Designing a minibinder against TRIM38

A site built largely from an exposed helix poses an awkward chemical problem: its leucines lie among lysines, arginines and glutamates, so a binder must cover nonpolar surface while leaving charges paired or solvated. Here the target was tripartite motif containing 38 (TRIM38) from Laurasiatheria, and the binder was a 78-residue protein of three helices. All structures and binding judgments below came from computation, not experiment.

Target sequence: MASATTSKKVREEATCSICLNLMTEPMSISCGHSYCQACILRFLGNLPNLPFMRPMPEMFSCPQCRAPFHRSSLRPNKQLGSLIEAIKELDQEMSCEEHGEQLHLFCEDEGQLICWRCERAPRHKGHATVLAEDACHGYKEELQKVLTKLRQLEEECTNQKVLLTKQMTEWNVRMGLS

Starting binder: GSSSSFSAFIVLAIQRIIGKADDKFPDSLEREANEILANFPDPDERERQEILEVALRVYIRQIQQLRERVEQLLRFIQ

Here is the predicted structure of the unmutated complex.
């Protein structure tokens, strides 16, 4: 199970399958799937001020899995709502300062995240550019080397601390006898 | 596609971690010890051992926090 696949799955679960955007005011139904409040209400055909319409059904099928749900089982999904707000804040923070576009690209020559407008600018003309997603995978070997170094340092420092603590304890025992 | 902002965040986090790991960790231990020593002019041997033990404890905590962050990033990019 890959963590890049997990990150994509988390964002996909926050995406409304009706409008294909991050959910706004997510509502869950009996089967556990969630949708934007406006999207699921439109799917149910909620236009209550339309006279002469036949009574709206009380049981519907989930757009994704077809499991039955009752109209009254719609509930706000506050946990998903909080996650979506965090995602939106991240998206704003990951915007290009010069162009306001999303930082979707990585310039391998400068080691920087750039937007599509930056890629076309003279500053980056002729530079090697990849998707930010692909740049993530390109760092895996370097992160593994860093992990090995940190584990070695942690072991060395922990061993030194154990030795020092033993010396301090032996000193205290000798002095306590006096 | 839709996860590009998470990918950008992860790239930035990776670059910060690699930069921290390239710092000279022995200098960090010395810096912590010197900061503590500034509060103890002319420490005796016991005080020196206590100062070094505290500096090691802080340094180990910093290493552990960075290691845990690297492990989290590796899980995200696998």
């Amino acid at each position: 199970m890959a963590s890049a696949t997990t990150s994509k799955k988390v964002r996909e679960e926050a995406t409304c399958s009706i409008c294909l955007n991050l959910m706004t005011e997510p509502m869950s139904i009996s089967c556990g799937h969630s949708y934007c409040q406006a999207c699921i209400l439109r799917f149910l055909g909620n236009l209550p001020n339309l006279p002469f319409m036949r009574p709206m059904p009380e049981m519907f099928s989930c757009p994704q899995c077809r499991a039955p749900f009752h109209r009254s089982s719609l509930r706000p999904n506050k946990q998903l709502g909080s996650l979506i707000e965090a995602i939106k804040e991240l998206d704003q923070e990951m915007s290009c300062e010069e162009h306001g576009e999303q930082l979707h690209l990585f310039c391998e020559d400068e080691g920087q995240l750039i937007c599509w407008r930056c890629e076309r600018a003279p500053r980056h003309k002729g530079h090697a550019t990849v998707l930010a997603e692909d740049a993530c995978h390109g760092y895996k070997e370097e992160l593994q080397k860093v992990l090995t170094k940190l584990r070695q340092l942690e072991e060395e420092c922990t061993n030194q601390k154990v030795l020092l603590t033993k010396q301090m304890t032996e000193w205290n025992v000798r002095m306590g006898l006096s | 596609g839709s996860s590009s902002s998470f990918s950008a965040f992860i790239v930035l986090a990776i670059q910060r971690i690699i930069g921290k790991a390239d710092d000279k960790f022995p200098d960090s231990l010395e810096r912590e010890a010197n900061e503590i020593l500034a509060n103890f002019p002319d420490p005796d041997e016991r005080e020196r051992q206590e100062i070094l033990e505290v500096a090691l404890r802080v340094y180990i905590r910093q290493i552990q926090q960075l290691r845990e962050r690297v492990e989290q990033l590796l899980r995200f990019i696998q």

Binder helix 1 lay against target Leu113, Cys136 and Tyr139, while helix 3 followed the target helix through Leu143, Leu150 and Leu164. Each variant was made from and compared with the reference, the best design so far, initially the starting binder.

A13L, in helix 1, left the score about the same. Neither alanine nor leucine made lasting contact with the target, and new contacts nearby, including binder Phe9 with target Met94, brought no evident benefit.

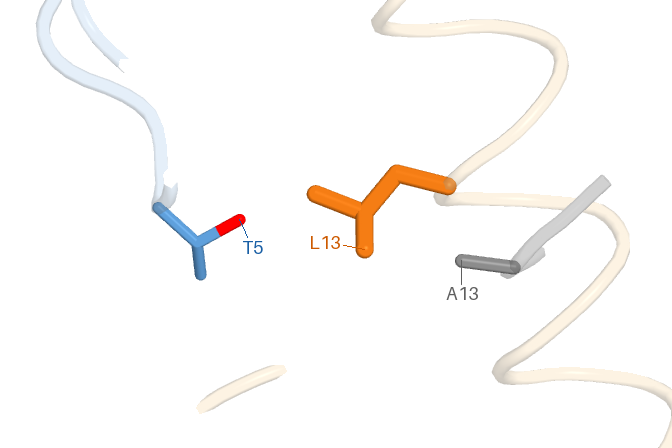
A13L near target Thr5, with the old side chain gray, the new one orange and the target blue. The close-ups each come from a single predicted structure, whose polar contacts are dashed; the discussion ignores those that don't recur across predictions.

I14V+I18N+L73Q was predicted to bind far worse. Binder Ile14 had rested on target Tyr139 and Leu143, and binder Ile18 on target Tyr139 and Glu142, while Leu73 of helix 3 grazed target Leu143. The variant could not be placed reliably. Smaller or polar side chains probably undermined this nonpolar cluster, though no single mutation could be blamed.

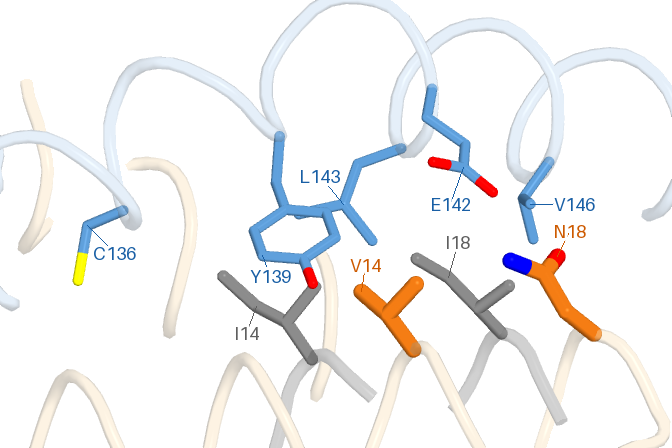
I14V and I18N, laid onto the reference pose, near target Tyr139, Glu142 and Leu143.

R46K, early in helix 3, made no appreciable difference to the calculation. Lysine lay against target Trp171 as arginine had, preserving a long, positively charged side chain beside the ring.

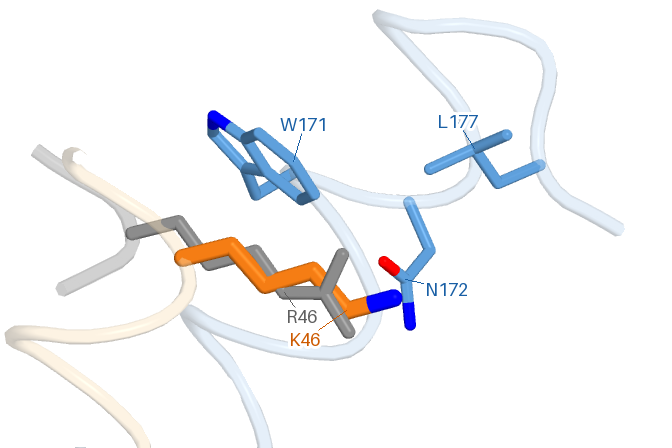
R46K beside target Trp171, Asn172 and Leu177.

The calculation disfavored Q15L. Gln15 of binder helix 1 had hydrogen-bonded to target Tyr139 and the backbone of target Gly111. Leucine could form neither bond and found no stable partner. The pose shifted, and binder Ser5 and Ser7 lost contacts, suggesting that the amide helped position the helix.

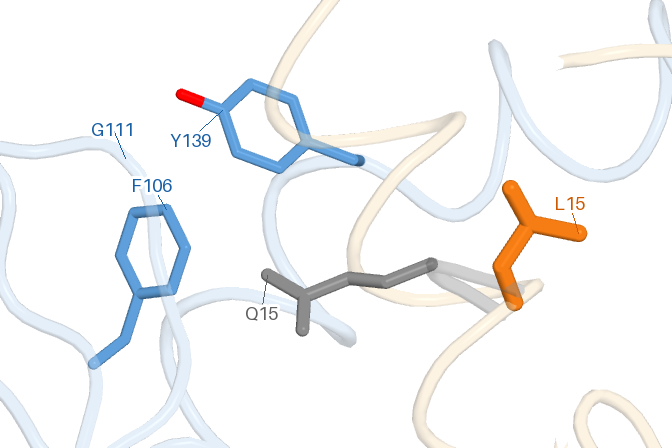
Q15L with target Phe106, Gly111 and Tyr139.

V11I scored level with the reference. Valine in helix 1 already touched target Phe106, Leu113 and Cys136, and isoleucine also reached target Ala132 and Tyr139. The patch apparently had room for another carbon without rewarding it.

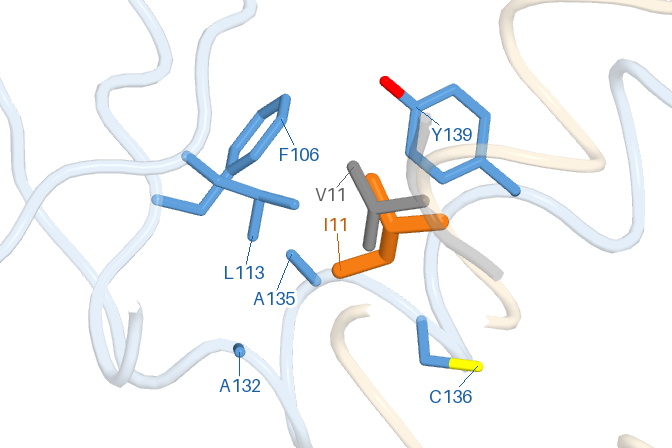
V11I among target Phe106, Leu113, Ala132, Cys136 and Tyr139.

F76M, near the end of helix 3, was neither favored nor disfavored. The ring's contact with target Ser3 gave way to a methionine contact with target Ala2, and binder Ala21 left target Val146. An aromatic side chain seemed unnecessary here.

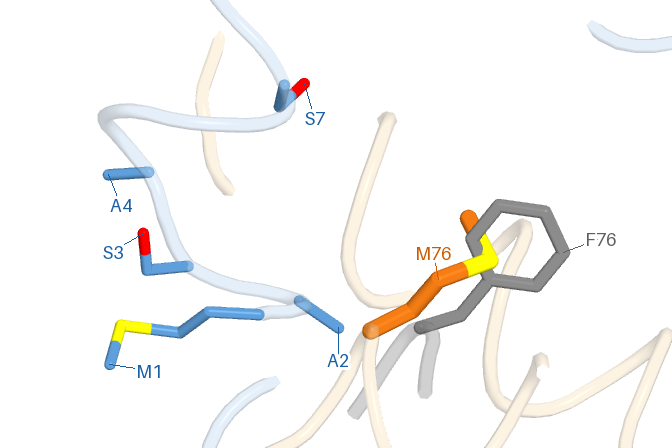
F76M near target Ala2 and Ser3.

I14M+L52Y+R67Y was inferior by the score. Binder Met14 added target Cys136 to the old contacts, and binder Tyr52 stayed on target Leu164. In helix 3, Tyr67 hydrogen-bonded to target Arg151 but gave up arginine's salt bridge to target Glu154, and the bridge from binder Glu71 to target Arg151 also disappeared. Losing those charge pairs was a plausible, unisolated cause.

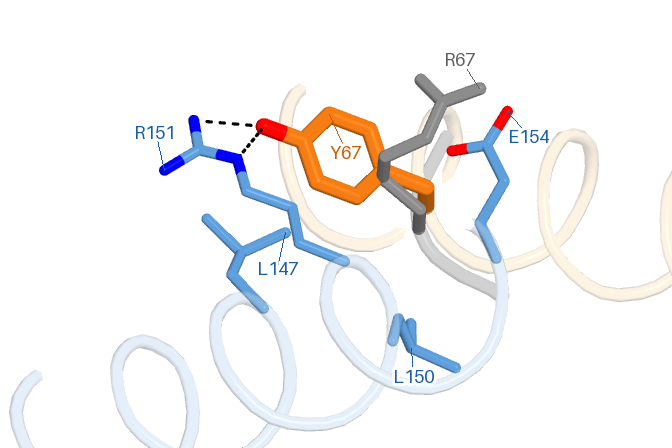
R67Y with target Leu147, Leu150, Arg151 and Glu154.

E71A+L74F+Q78K, at the binder's C-terminal end, was strongly disfavored by the calculation. Alanine lost glutamate's salt bridge to target Arg151 and its contact with target Leu147. Phenylalanine kept target Leu143 and Gln144 but, unlike leucine, missed Lys140 and Leu147. The terminal lysine lacked even glutamine's glancing contact with target Lys140. Together these losses probably loosened the end of helix 3.

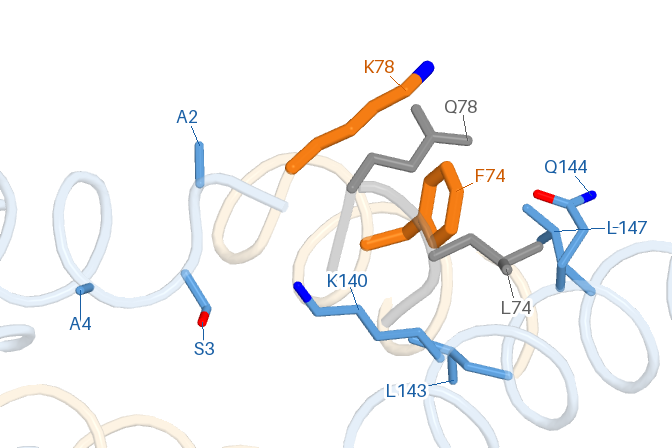
L74F and Q78K with target Lys140, Leu143, Gln144 and Leu147.

A8R+Y59Q+Q78L was predicted to bind worse. Binder Ala8 had sat against target Met94 and Leu113. Arginine left Leu113 and hydrogen-bonded to target Gln102, while binder Ser5 lost its bond to that residue and binder Gln15 its bond to target Tyr139. Binder Gln59 only brushed target Cys157, where tyrosine had rested, and binder Leu78 settled on target Lys140. Crowding beneath helix 1 may have contributed.

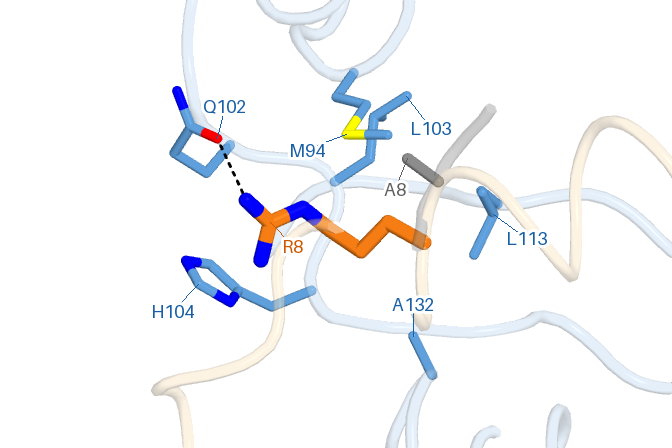
A8R with target Met94, Gln102, His104 and Leu113.

The score rated L12F+Q49W+L74M inferior. Binder Phe12 kept leucine's partners, target Met94 and Leu113, and binder Trp49 extended glutamine's reach to target Gln167 and Trp171. Binder Met74, however, lost target Lys140 and Leu147, just as phenylalanine had. That hinted at a preference for leucine's branched shape, although neither replacement was tested alone.

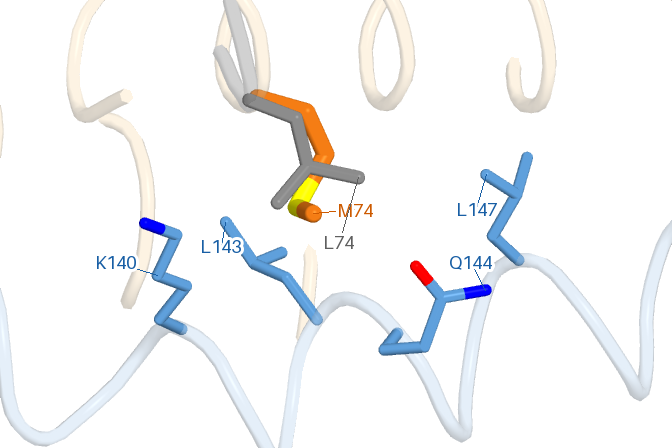
L74M among target Lys140, Leu143, Gln144 and Leu147.

With E53M, predicted binding was essentially unchanged. This helix 3 glutamate had formed a salt bridge with target Lys161. Methionine instead lay along that lysine, kept target Leu164 and Met168 and added Thr165, so nonpolar contact may have compensated for the charge pair.

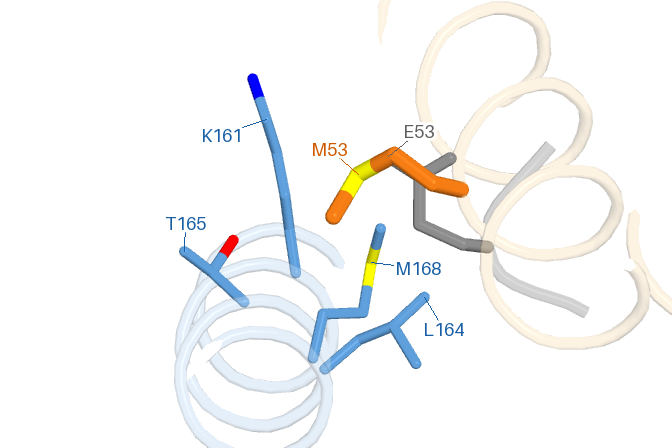
E53M with target Lys161, Leu164, Thr165 and Met168.

A8L was disfavored by the calculation. Leucine lost alanine's contacts with target Met94 and Leu113. As with arginine, the hydrogen bonds from binder Ser5 to target Gln102 and from binder Gln15 to target Tyr139 vanished. Since this mutation came alone, it strengthened the inference that helix 1 needed a small residue here to sit closely.

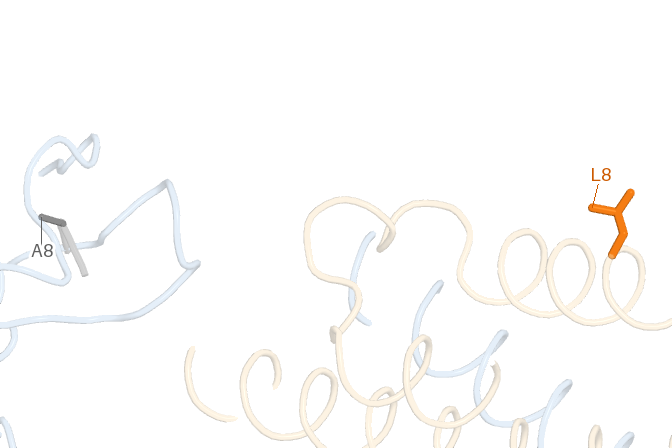
A8L, with the old binder laid onto the new pose and no target residue close enough to draw.

F6H+P26F+F76L was predicted to bind better and became the reference. Pro26 of binder helix 2 had no persistent target partner, whereas phenylalanine lay across target Lys149, Leu150 and Leu153. Binder Tyr59 also gained target Leu153. Binder His6 met target Ala4, replacing phenylalanine's marginal contacts, and binder Leu76 only skimmed target Ser3. Covering the target leucines with a ring was the likeliest explanation, but the gain belonged to the three mutations together.

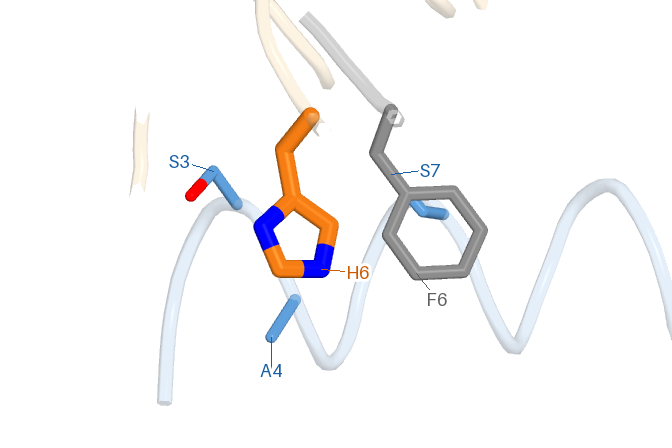
F6H, with the old binder laid onto the new pose, near target Ser3, Ala4 and Ser7.

L29E, in helix 2, roughly tied with this new reference. Leucine had hardly reached target Cys157 and Gln160, and glutamate hydrogen-bonded to the latter. Such a bond may gain little over the bonds both groups can make to water.

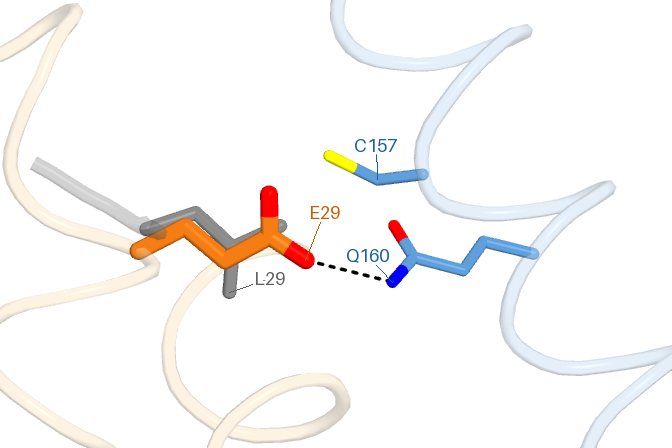
L29E beside target Cys157 and Gln160.

F9R was superior by the score and was carried forward. Phe9 of binder helix 1 had touched target Ser7, Leu90 and Met94, and arginine kept only Met94. Binder Ser4 gained a hydrogen bond to target Gln102, while binder His6 left target Ala4. Arginine's aliphatic stem can suit a methionine, but it formed no salt bridge, and the contacts did not clearly explain the gain.

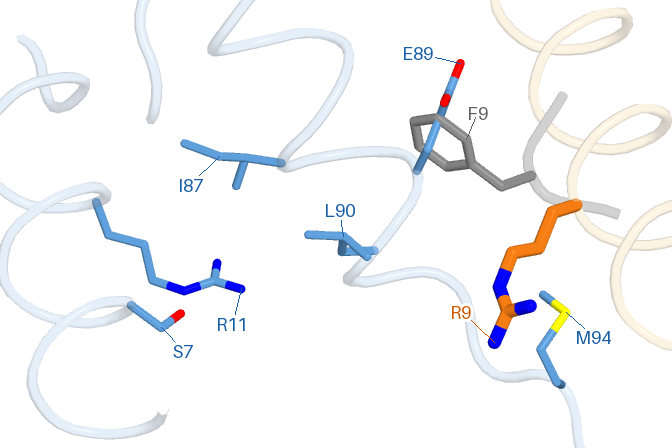
F9R with target Ser7, Glu89, Leu90 and Met94.

S4K+R67I+Q78T scored about as well as the reference, which now included F9R. Binder Lys4 exchanged serine's bond to target Gln102 for contact with target His104, and binder Thr78 leaned on target Lys140. Binder Ile67 lost the salt bridge but lay against target Leu147, Leu150, Arg151 and Glu154. That bridge therefore seemed dispensable, at least in this combination.

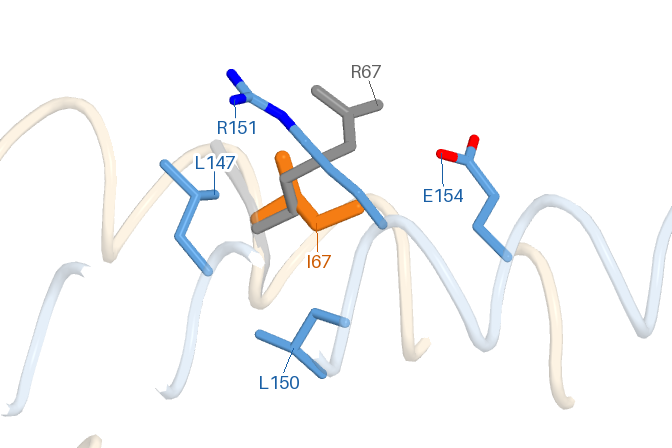
R67I among target Leu147, Leu150, Arg151 and Glu154.

The calculation was indifferent to H6E. Neither histidine nor glutamate held a target contact from this part of helix 1, consistent with a position free to accept a charge.

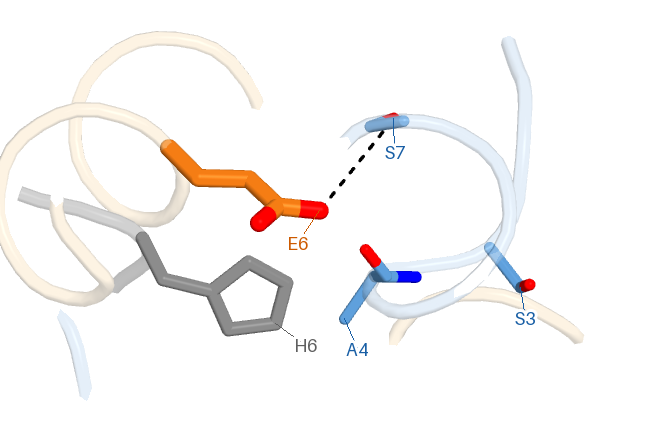
H6E near target Ser3, Ala4 and Ser7.

L12I+Y59I+I63N was predicted to bind worse. Binder Ile12 kept target Leu113 and added Met94, but binder Ile59 lost target Leu153 and scarcely reached Cys157. Binder Ile63 had spanned target Leu150, Leu153 and Glu154, whereas asparagine held only Leu150, with a hydrogen bond to its backbone. Thinner nonpolar cover from helix 3 probably outweighed that bond.

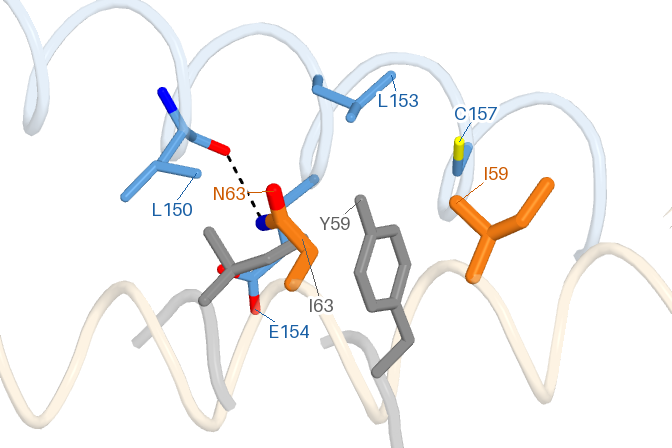
Y59I and I63N with target Leu150, Leu153, Glu154 and Cys157.

The best design overall carried F6H+F9R+P26F+F76L and was predicted to bind better than the start, with a confidently modelled interface.

Final binder: GSSSSHSARIVLAIQRIIGKADDKFFDSLEREANEILANFPDPDERERQEILEVALRVYIRQIQQLRERVEQLLRLIQ

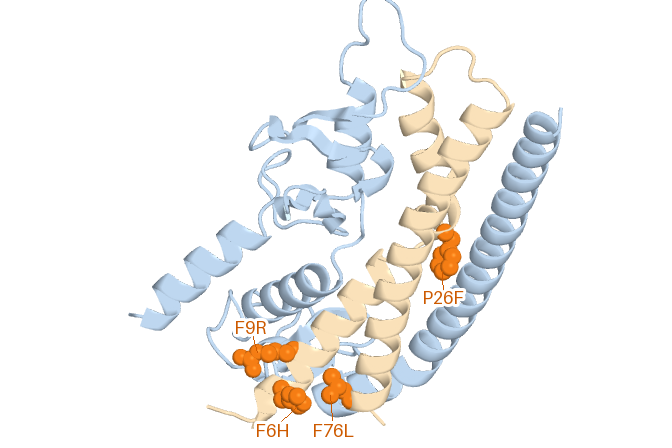
The final complex, with the target pale blue, the binder pale orange and the side chains changed by F6H+F9R+P26F+F76L as orange spheres.

The predictions favored a binder that covered the long target helix with nonpolar side chains: Ile14 and Ile18 around target Tyr139 and Leu143, Phe26, Tyr59 and Ile63 around target Leu153, and Leu74 beside target Lys140 and Leu143. That evidence came from combined mutations. Single mutations supported a small residue at binder position 8, a hydrogen-bonding glutamine at 15, and arginine over phenylalanine at 9. Salt bridges from binder positions 53 and 67 could be traded for aliphatic contact, whereas both variants reported to lose the bridge from binder Glu71 to target Arg151 were disfavored. The calculations argued against bulk at binder position 8, leucine at 15, phenylalanine or methionine at 74, and small polar residues in the nonpolar face.